Scientist: The target is a helix-turn-helix type 11 domain-containing protein from Bacteroidaceae, possibly just one domain of it, and the binder is a nanobody. Helix-turn-helix domains typically bind DNA. Here are the starting sequences, each numbered straight along its chain rather than by an antibody scheme.
Target: MTTLSVISYIERINRVYRLIRMERTGSLDELASLLRVSRRTINNYLEELRLMGAEIRFSRRRNTYYFGNNFVLHATVEARIDADVLDKPHEKEDDIYNYNKH
Starting nanobody: QVQLQESGGGLVQAGGSLRLSCAASGSISSLNLMGWYRQAPGKEREFVAGISFFGGTLYADSVKGRFTISRDNAKNTVYLQMNSLKPEDTAVYYCAVNKRSRFLRALRRVDSLDYWGQGTQVTVSS

Modelled complex:
């Protein structure tokens, strides 16, 4: 898993959080379609939020998920120069991209 | 490469408390999943508790309500507060990192961990 994969996850979970906060998710299938992920992945995001303390309910009348408690998500990503994302001690680039796939 | 160093183990009477620490260094960030595992003599290593960078937590049923995992993201350090200890909690406790998954429940599978610490012994006497 790359750093871009983790950043993409953070962006999607924040978007799910915001949609639930605004009560504009739609159904499970509609939310999955909106975010271009599987229903399983949406359920994984919902479970992650629940593990952070969110109470997530679904309103059939309003066709949306919503928070049943006062849950607030604060998530920021800080880029660090010393991270091993792009740098190689060896040289400018390392691994699979310098390898030249056979 | 990640290095993990556990500390805080020891001998304690049943009902007592211990606090374990795991300092992580090397190619690690607050974005990685971290967890605690334990292995009693003659048993397989088992999941104890896990924590995500968002602060989500997951516990094995056997420790829920007695153990609390926490994380200091600035220090890349994870803690395990163990209260109401029982003789059954006697084991070597390991810290571990998953760098590949984004979902906390992946920590339940011992084979999903990428890096392990050397372990710290916890012994709970009756």
């Amino acid at each position: 898993m790359t750093t871009l994969s983790v950043i993409s996850y953070i962006e999607r979970i924040n978007r799910v959080y915001r949609l639930i906060r605004m009560e504009r998710t739609g159904s499970l299938d509609e939310l999955a379609s909106l975010l271009r992920v599987s229903r399983r992945t949406i359920n994984n995001y919902l479970e992650e939020l629940r593990l952070m303390g969110a109470e997530i309910r679904f309103s059939r009348r309003r066709n949306t998920y919503y928070f049943g408690n006062n849950f607030v998500l604060h998530a920021t990503v800080e880029a660090r120069i010393d991270a091993d994302v792009l740098d190689k001690p060896h040289e400018k680039e390392d691994d699979i991209y310098n390898y030249n796939k056979h | 490469q990640v290095q993990l160093q556990e500390s805080g183990g020891g001998l304690v009477q049943a009902g007592g408390s211990l606090r374990l620490s795991c300092a992580a260094s090397g190619s690690i960030s607050s974005l990685n999943l971290m967890g605690w595992y334990r292995q009693a003599p003659g048993k397989e290593r088992e999941f104890v508790a896990g924590i995500s960078f968002f602060g989500g937590t997951l516990y094995a049923d056997s420790v829920k309500g007695r153990f609390t995992i926490s994380r200091d993201n600035a220090k890349n350090t994870v803690y395990l507060q163990m209260n109401s200890l029982k003789p059954e909690d006697t084991a070597v406790y390991y810290c571990a990192v998953n760098k590949r998954s984004r979902f906390l429940r992946a920590l339940r599978r011992v084979d999903s961990l990428d890096y392990w610490g050397q372990g710290t012994q916890v012994t709970v006497s009756s």
Where does the nanobody sit?

Colleague: Mostly on target helices. One part of the site is greasy, with V6, Y9, I10 and M52; another mixes in polar and charged residues, with R40, N44, Y45, E48 and L51. The binder's CDR2 and CDR3 do most of the touching. The structures are modelled, and whether an edit strengthens, weakens or preserves binding is also a computed judgement, not a measurement. Whether any of these designs really binds is unknown.

Scientist: The starting design is the template, then. What happens to binding with T57->M in CDR2 plus F103->N in CDR3?

Colleague: In the template, T57 shares a backbone-to-backbone H-bond with target L51, and F103 packs against Y9, N44, Y45 and E48. The pair is predicted to bind less well, so the template stays. The mutant's own contacts can't be read, because the model doesn't place it reliably. Swapping a greasy ring for a small polar side chain at 103 may hurt, but the pair doesn't isolate it.

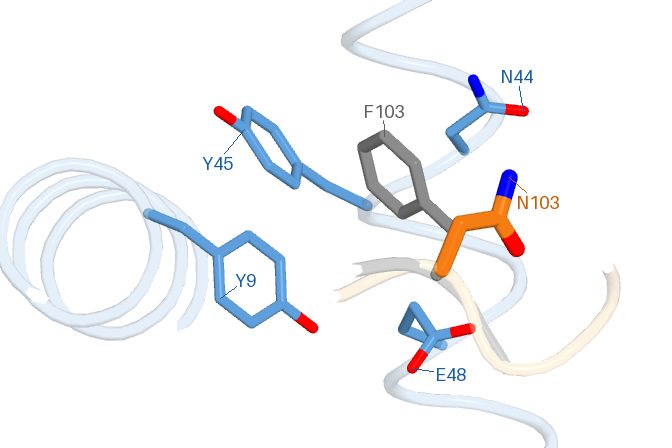
F103->N laid onto the earlier design's pose, near target Y9, N44, Y45 and E48; old side chain gray, new one orange, target residues blue. Dashes in these pictures mark polar contacts in a single prediction; some don't hold up in repeat predictions, and the text doesn't count them.

Scientist: I need something at least as good as the template. Does L31->F in CDR1 with K99->F in CDR3 clear that bar?

Colleague: L31 packs on V6, while K99 makes only slight contact with M1. Yes, it's predicted to match the template, though not to pass it, so neither edit is carried forward. The new phenylalanines have no dependable placement. Perhaps little was at stake at K99, and L31->F keeps a greasy side chain.

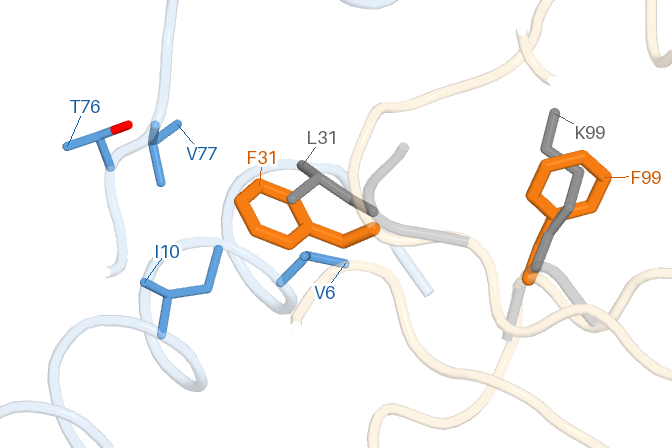
L31->F and K99->F laid onto the earlier design's pose, with target V6, I10, T76 and V77.

Scientist: If F53->R in CDR2 and L104->Y in CDR3 were built together, would that mutant beat the template?

Colleague: F53 has no steady target contact here. L104 packs on L51, and its backbone H-bonds to E48. Probably not; the mutant is expected to fall short, and the template stands. Its new contacts are unresolved. Tyrosine is bulkier and more polar than leucine, which may suit the spot by L51 poorly, but arginine came along too.

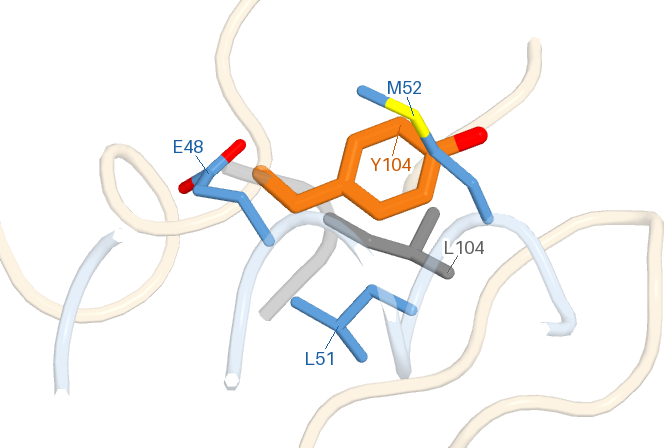
L104->Y beside target E48, L51 and M52.

Scientist: I'm worried that F53->L with T57->I, both in CDR2, might wreck binding. Should I be?

Colleague: F53 still lacks a steady contact, and T57 holds that backbone H-bond with L51. Yes, binding is predicted to worsen, though not drastically, and the template is kept. With the mutant's pose uncertain, the contacts don't explain why, or which edit matters.

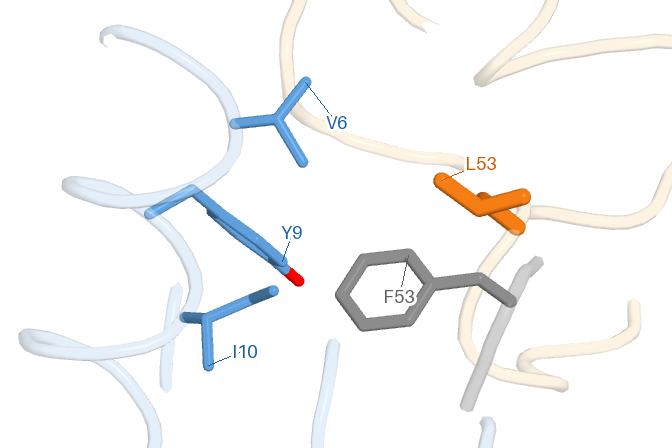
F53->L near target V6, Y9 and I10.

Scientist: With respect to this target, is K99->F plus F103->V, both in CDR3, predicted to be an improvement?

Colleague: K99 only grazes M1; F103 packs on Y9, N44, Y45 and E48. No, it's a predicted step backward, and the template is unchanged. We get no trustworthy view of the new contacts. Valine is smaller than phenylalanine and has no ring, so it probably fills less of that spot. K99->F looked harmless beside L31->F, but that doesn't prove it harmless here.

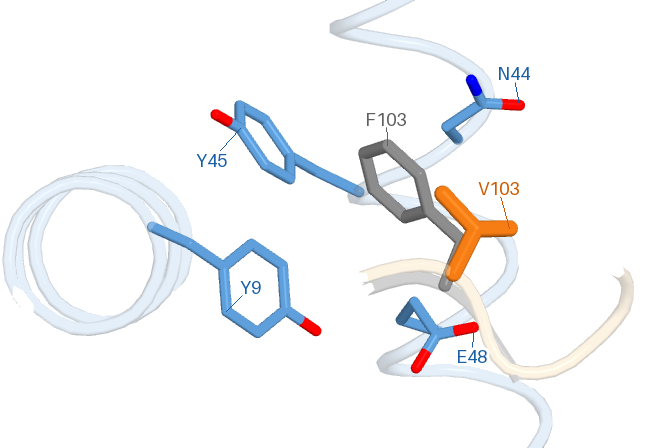
F103->V laid onto the earlier design's pose, with target Y9, N44, Y45 and E48.

Scientist: Is the mutant with L58->E in CDR2 and R105->K in CDR3 predicted to be a tighter or a looser binder than the template?

Colleague: L58 lightly touches L51. R105 H-bonds to N44 but sits near R40, which carries the same positive charge. Looser, by prediction, so neither edit is kept. The mutant's interface is too uncertain to read. Putting a negative charge beside greasy L51 is a plausible cost, while R105->K at least preserves the positive charge.

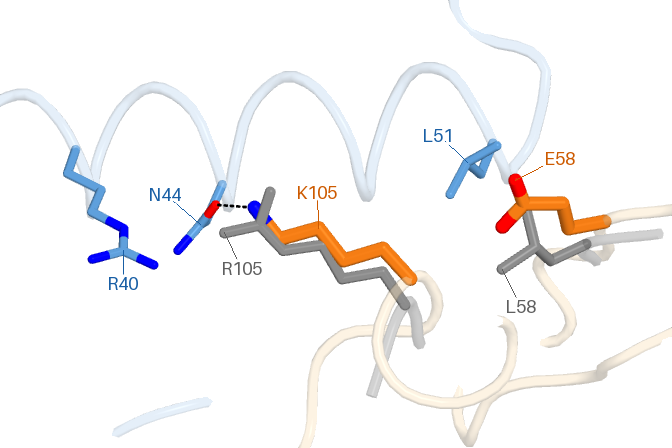
R105->K and L58->E, with target R40, N44 and L51.

Scientist: What happens to binding if we make F54->L alone, in CDR2?

Colleague: F54 packs on Y9, I10, I13, M52, L73 and A75. Binding is predicted to improve, and F54->L joins the template. The pose shifts, and L54 packs on Y9, M52 and A75. That is a shorter list of neighbors, so contacts at this position don't explain the gain. Leucine is smaller but still greasy, which may let the binder settle differently.

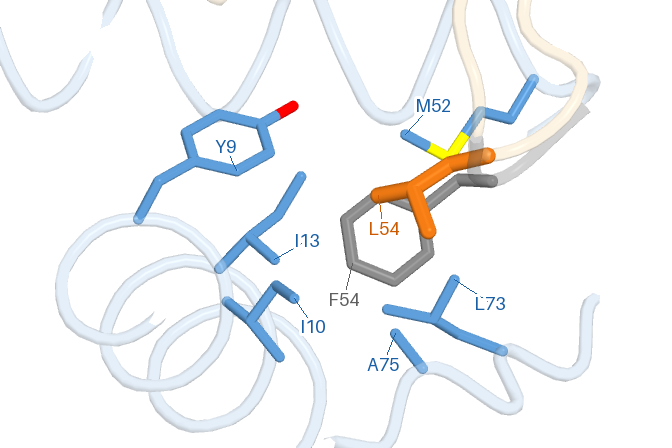
F54->L among target Y9, I10, I13, M52, L73 and A75.

Scientist: Does L54->F, reversing that edit, together with R100->N in CDR3, at least equal the new template?

Colleague: L54 has the packing just described, and R100 makes only marginal contact with M1. No, it's predicted to fall short, so L54 and R100 stay. The new side chains aren't placed with confidence. Since F54->L helped by itself in the predictions, going back to the bulkier ring likely contributes; the share due to R100->N is unknown.

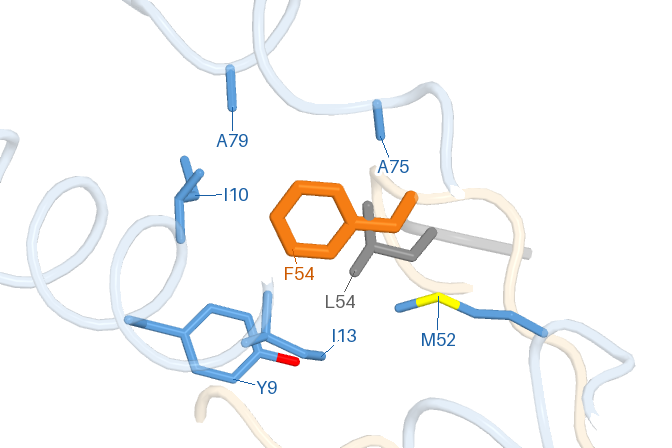
L54->F near target Y9, I10, I13, M52, A75 and A79.

Scientist: Assuming F53->R were built by itself, would it beat the template?

Colleague: In the shifted pose, F53 does pack on the target, against Y9 and I10. Probably not; it's predicted to be far worse, and F53 remains. Where the arginine ends up is unclear, but a charged side chain is likely a poor replacement for a greasy ring beside I10.

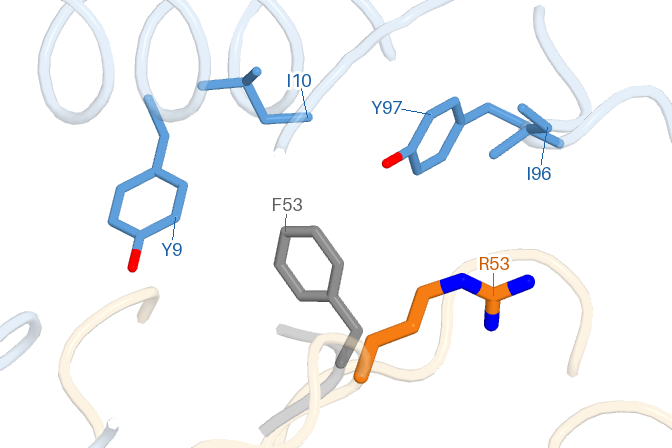
F53->R laid onto the earlier design's pose, with target Y9, I10, I96 and Y97.

Scientist: Should I worry that F53->K would wreck binding?

Colleague: The same contacts with Y9 and I10 are at stake. Yes, a large loss is predicted, and the template holds. Lysine's contacts can't be resolved either, but its positive charge suggests the same mismatch as arginine's.

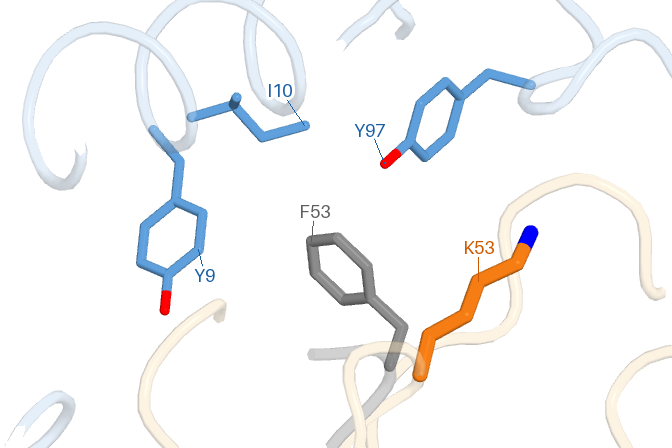
F53->K laid onto the earlier design's pose, with target Y9, I10 and Y97.

Scientist: Is F103->N, this time without a partner, predicted to be an improvement on the template?

Colleague: F103 still packs on Y9, N44, Y45 and E48. No, it's a big predicted step backward, so F103 stays. The model can't settle the asparagine's contacts. This mutant does isolate the edit: losing the greasy aromatic ring is the likely cost.

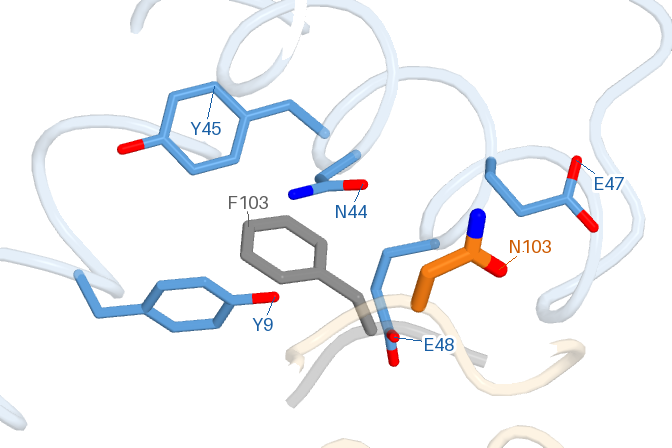
F103->N with target Y9, N44, Y45, E47 and E48.

Scientist: And L54->F with R102->A in CDR3: is that predicted to be tighter or looser than the template?

Colleague: L54 packs on Y9, M52 and A75. R102 packs on M1, S5, V6 and Y9, and its side chain H-bonds to S5 and to the backbone of T2. Looser, by prediction, and neither edit is adopted. No reliable new contacts emerge. Alanine is too short and nonpolar to replace arginine's H-bonds, but L54->F may share the blame.

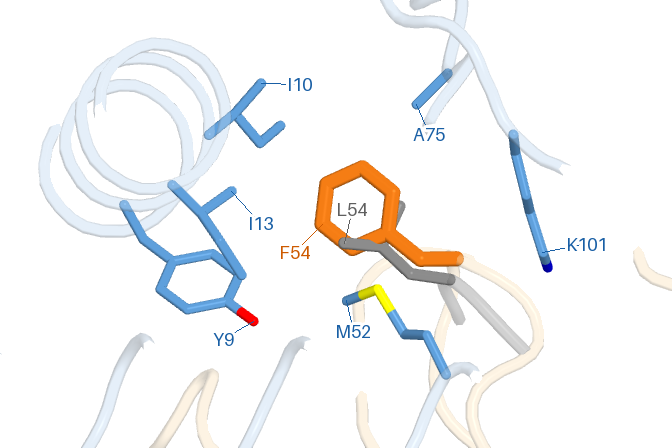
L54->F near target Y9, I10, I13, M52, A75 and K101.

Scientist: What happens to binding with L54->I and F103->Y?

Colleague: L54 and F103 keep the packing already described. Binding is predicted to weaken, and the template is unchanged. Both replacements are close relatives of the originals, the mutant's pose is unsure, and nothing in the contacts says which edit costs more.

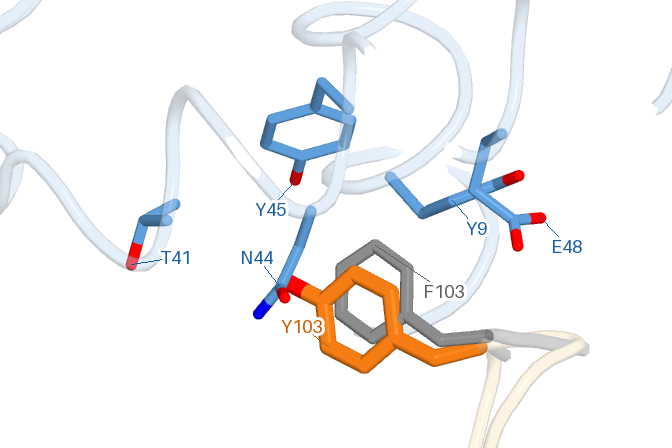
F103->Y laid onto the earlier design's pose, with target Y9, T41, N44, Y45 and E48.

Scientist: Does F103->W with R105->K, both in CDR3, clear the template's bar?

Colleague: F103 has its usual neighbors. R105 H-bonds to N44, packs on E47 and lies near like-charged R40. Yes, and it's predicted to surpass the template, so both edits are carried forward. The pose shifts again. W103 packs on the same Y9, N44, Y45 and E48, and K105 keeps the H-bond to N44. Tryptophan's larger aromatic surface may help, but the two edits aren't separated.

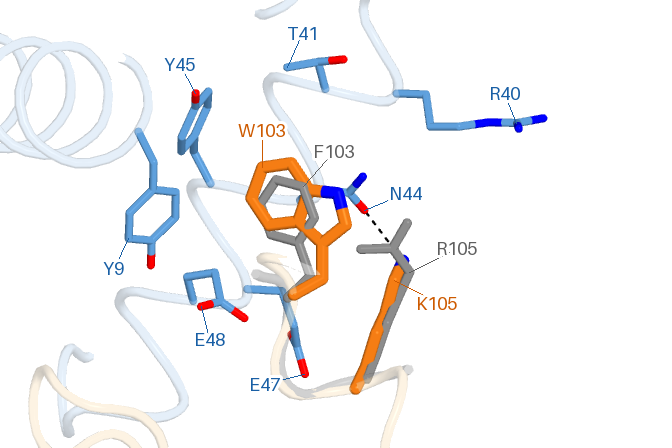
F103->W and R105->K, with target Y9, R40, T41, N44, Y45, E47 and E48.

Scientist: Assuming N32->W in CDR1 and F53->M in CDR2 were built, would they beat the template?

Colleague: N32 has no steady target contact, while F53 packs on Y9 and I10. Most likely, yes, by prediction, and both edits enter the template. In another shifted pose, W32 packs on M1, V6, Y9 and I10, while M53 has no steady contact. Some contacts disappear: L31 with V6, L54 with I13, and the R102 H-bond to S5. The big aromatic at 32 probably makes up for these, though the pair shares the credit.

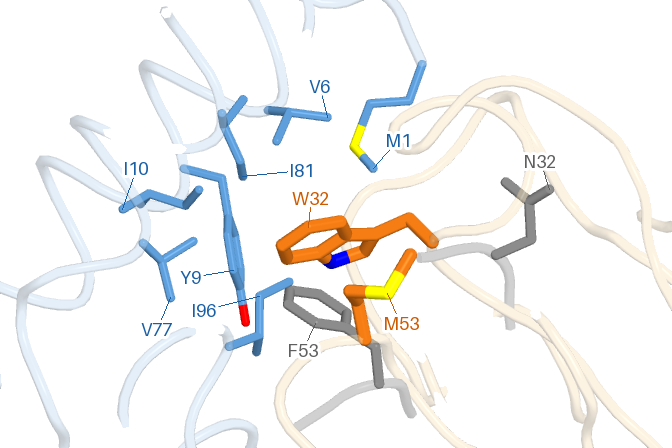
N32->W and F53->M, with target M1, V6, Y9, I10, V77, I81 and I96.

Scientist: Might L104->G in CDR3 wreck binding?

Colleague: L104 packs on L51, and its backbone H-bonds to E48. Yes, binding is predicted to worsen severely, so L104 stays. The mutant's contacts remain unresolved, but glycine has no side chain to pack on L51, a likely reason for the loss.

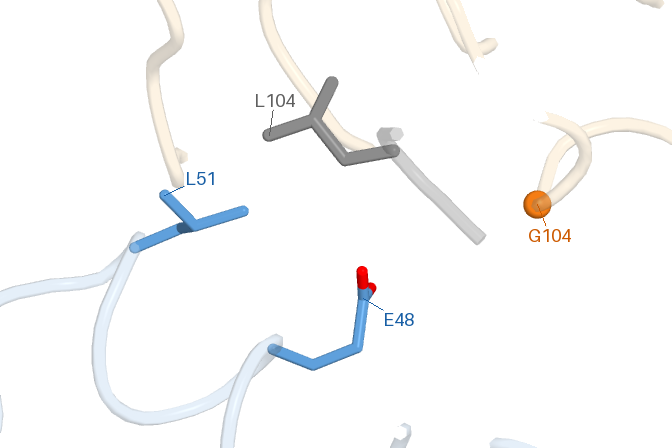
L104->G laid onto the earlier design's pose, with target E48 and L51.

Scientist: Which design stands as the overall best?

Colleague: The template carrying F54->L, F103->W, R105->K, N32->W and F53->M. It's predicted to bind far better than the starting design, with a confidently modelled interface.
Final nanobody: QVQLQESGGGLVQAGGSLRLSCAASGSISSLWLMGWYRQAPGKEREFVAGISMLGGTLYADSVKGRFTISRDNAKNTVYLQMNSLKPEDTAVYYCAVNKRSRWLKALRRVDSLDYWGQGTQVTVSS

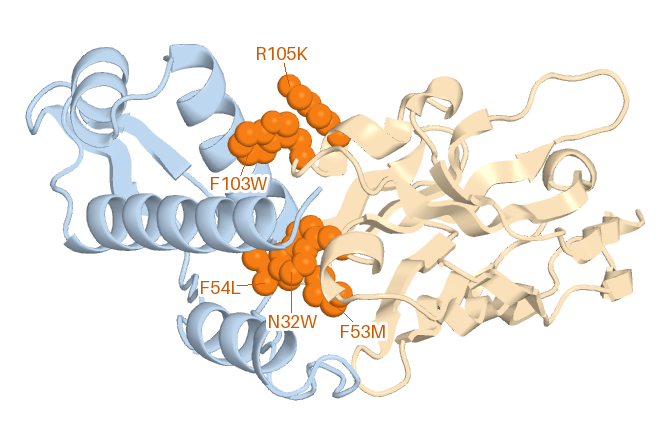
The whole final complex, target pale blue and binder pale orange, with the side chains that differ from the start as orange spheres.

Scientist: So what does this target want from a binder?

Colleague: The predictions favor a large, greasy aromatic at 103, against Y9, N44, Y45 and E48. Phenylalanine serves and tryptophan came with a gain; asparagine is clearly disfavored, while valine and tyrosine appeared only in weaker pairs. Keep leucine at 104 for L51: glycine fares badly, and tyrosine fell short in a pair. Leucine is also favored at 54, near Y9 and M52, over phenylalanine.

At 32, tryptophan reaches M1, V6, Y9 and I10, and it arrived with methionine at 53. At 53, avoid arginine and lysine; methionine is acceptable in the final setting.

Other advice is more tentative, because the edits came in pairs. Keep T57, whose backbone H-bonds with L51, and keep L58 greasy against L51 rather than acidic. Keep R102, which packs on Y9. At 105, a positive side chain can H-bond to N44 despite nearby R40, and lysine works alongside W103. Overall, the predictions favor greasy and aromatic side chains over the helices, with polar ones kept where they have a partner.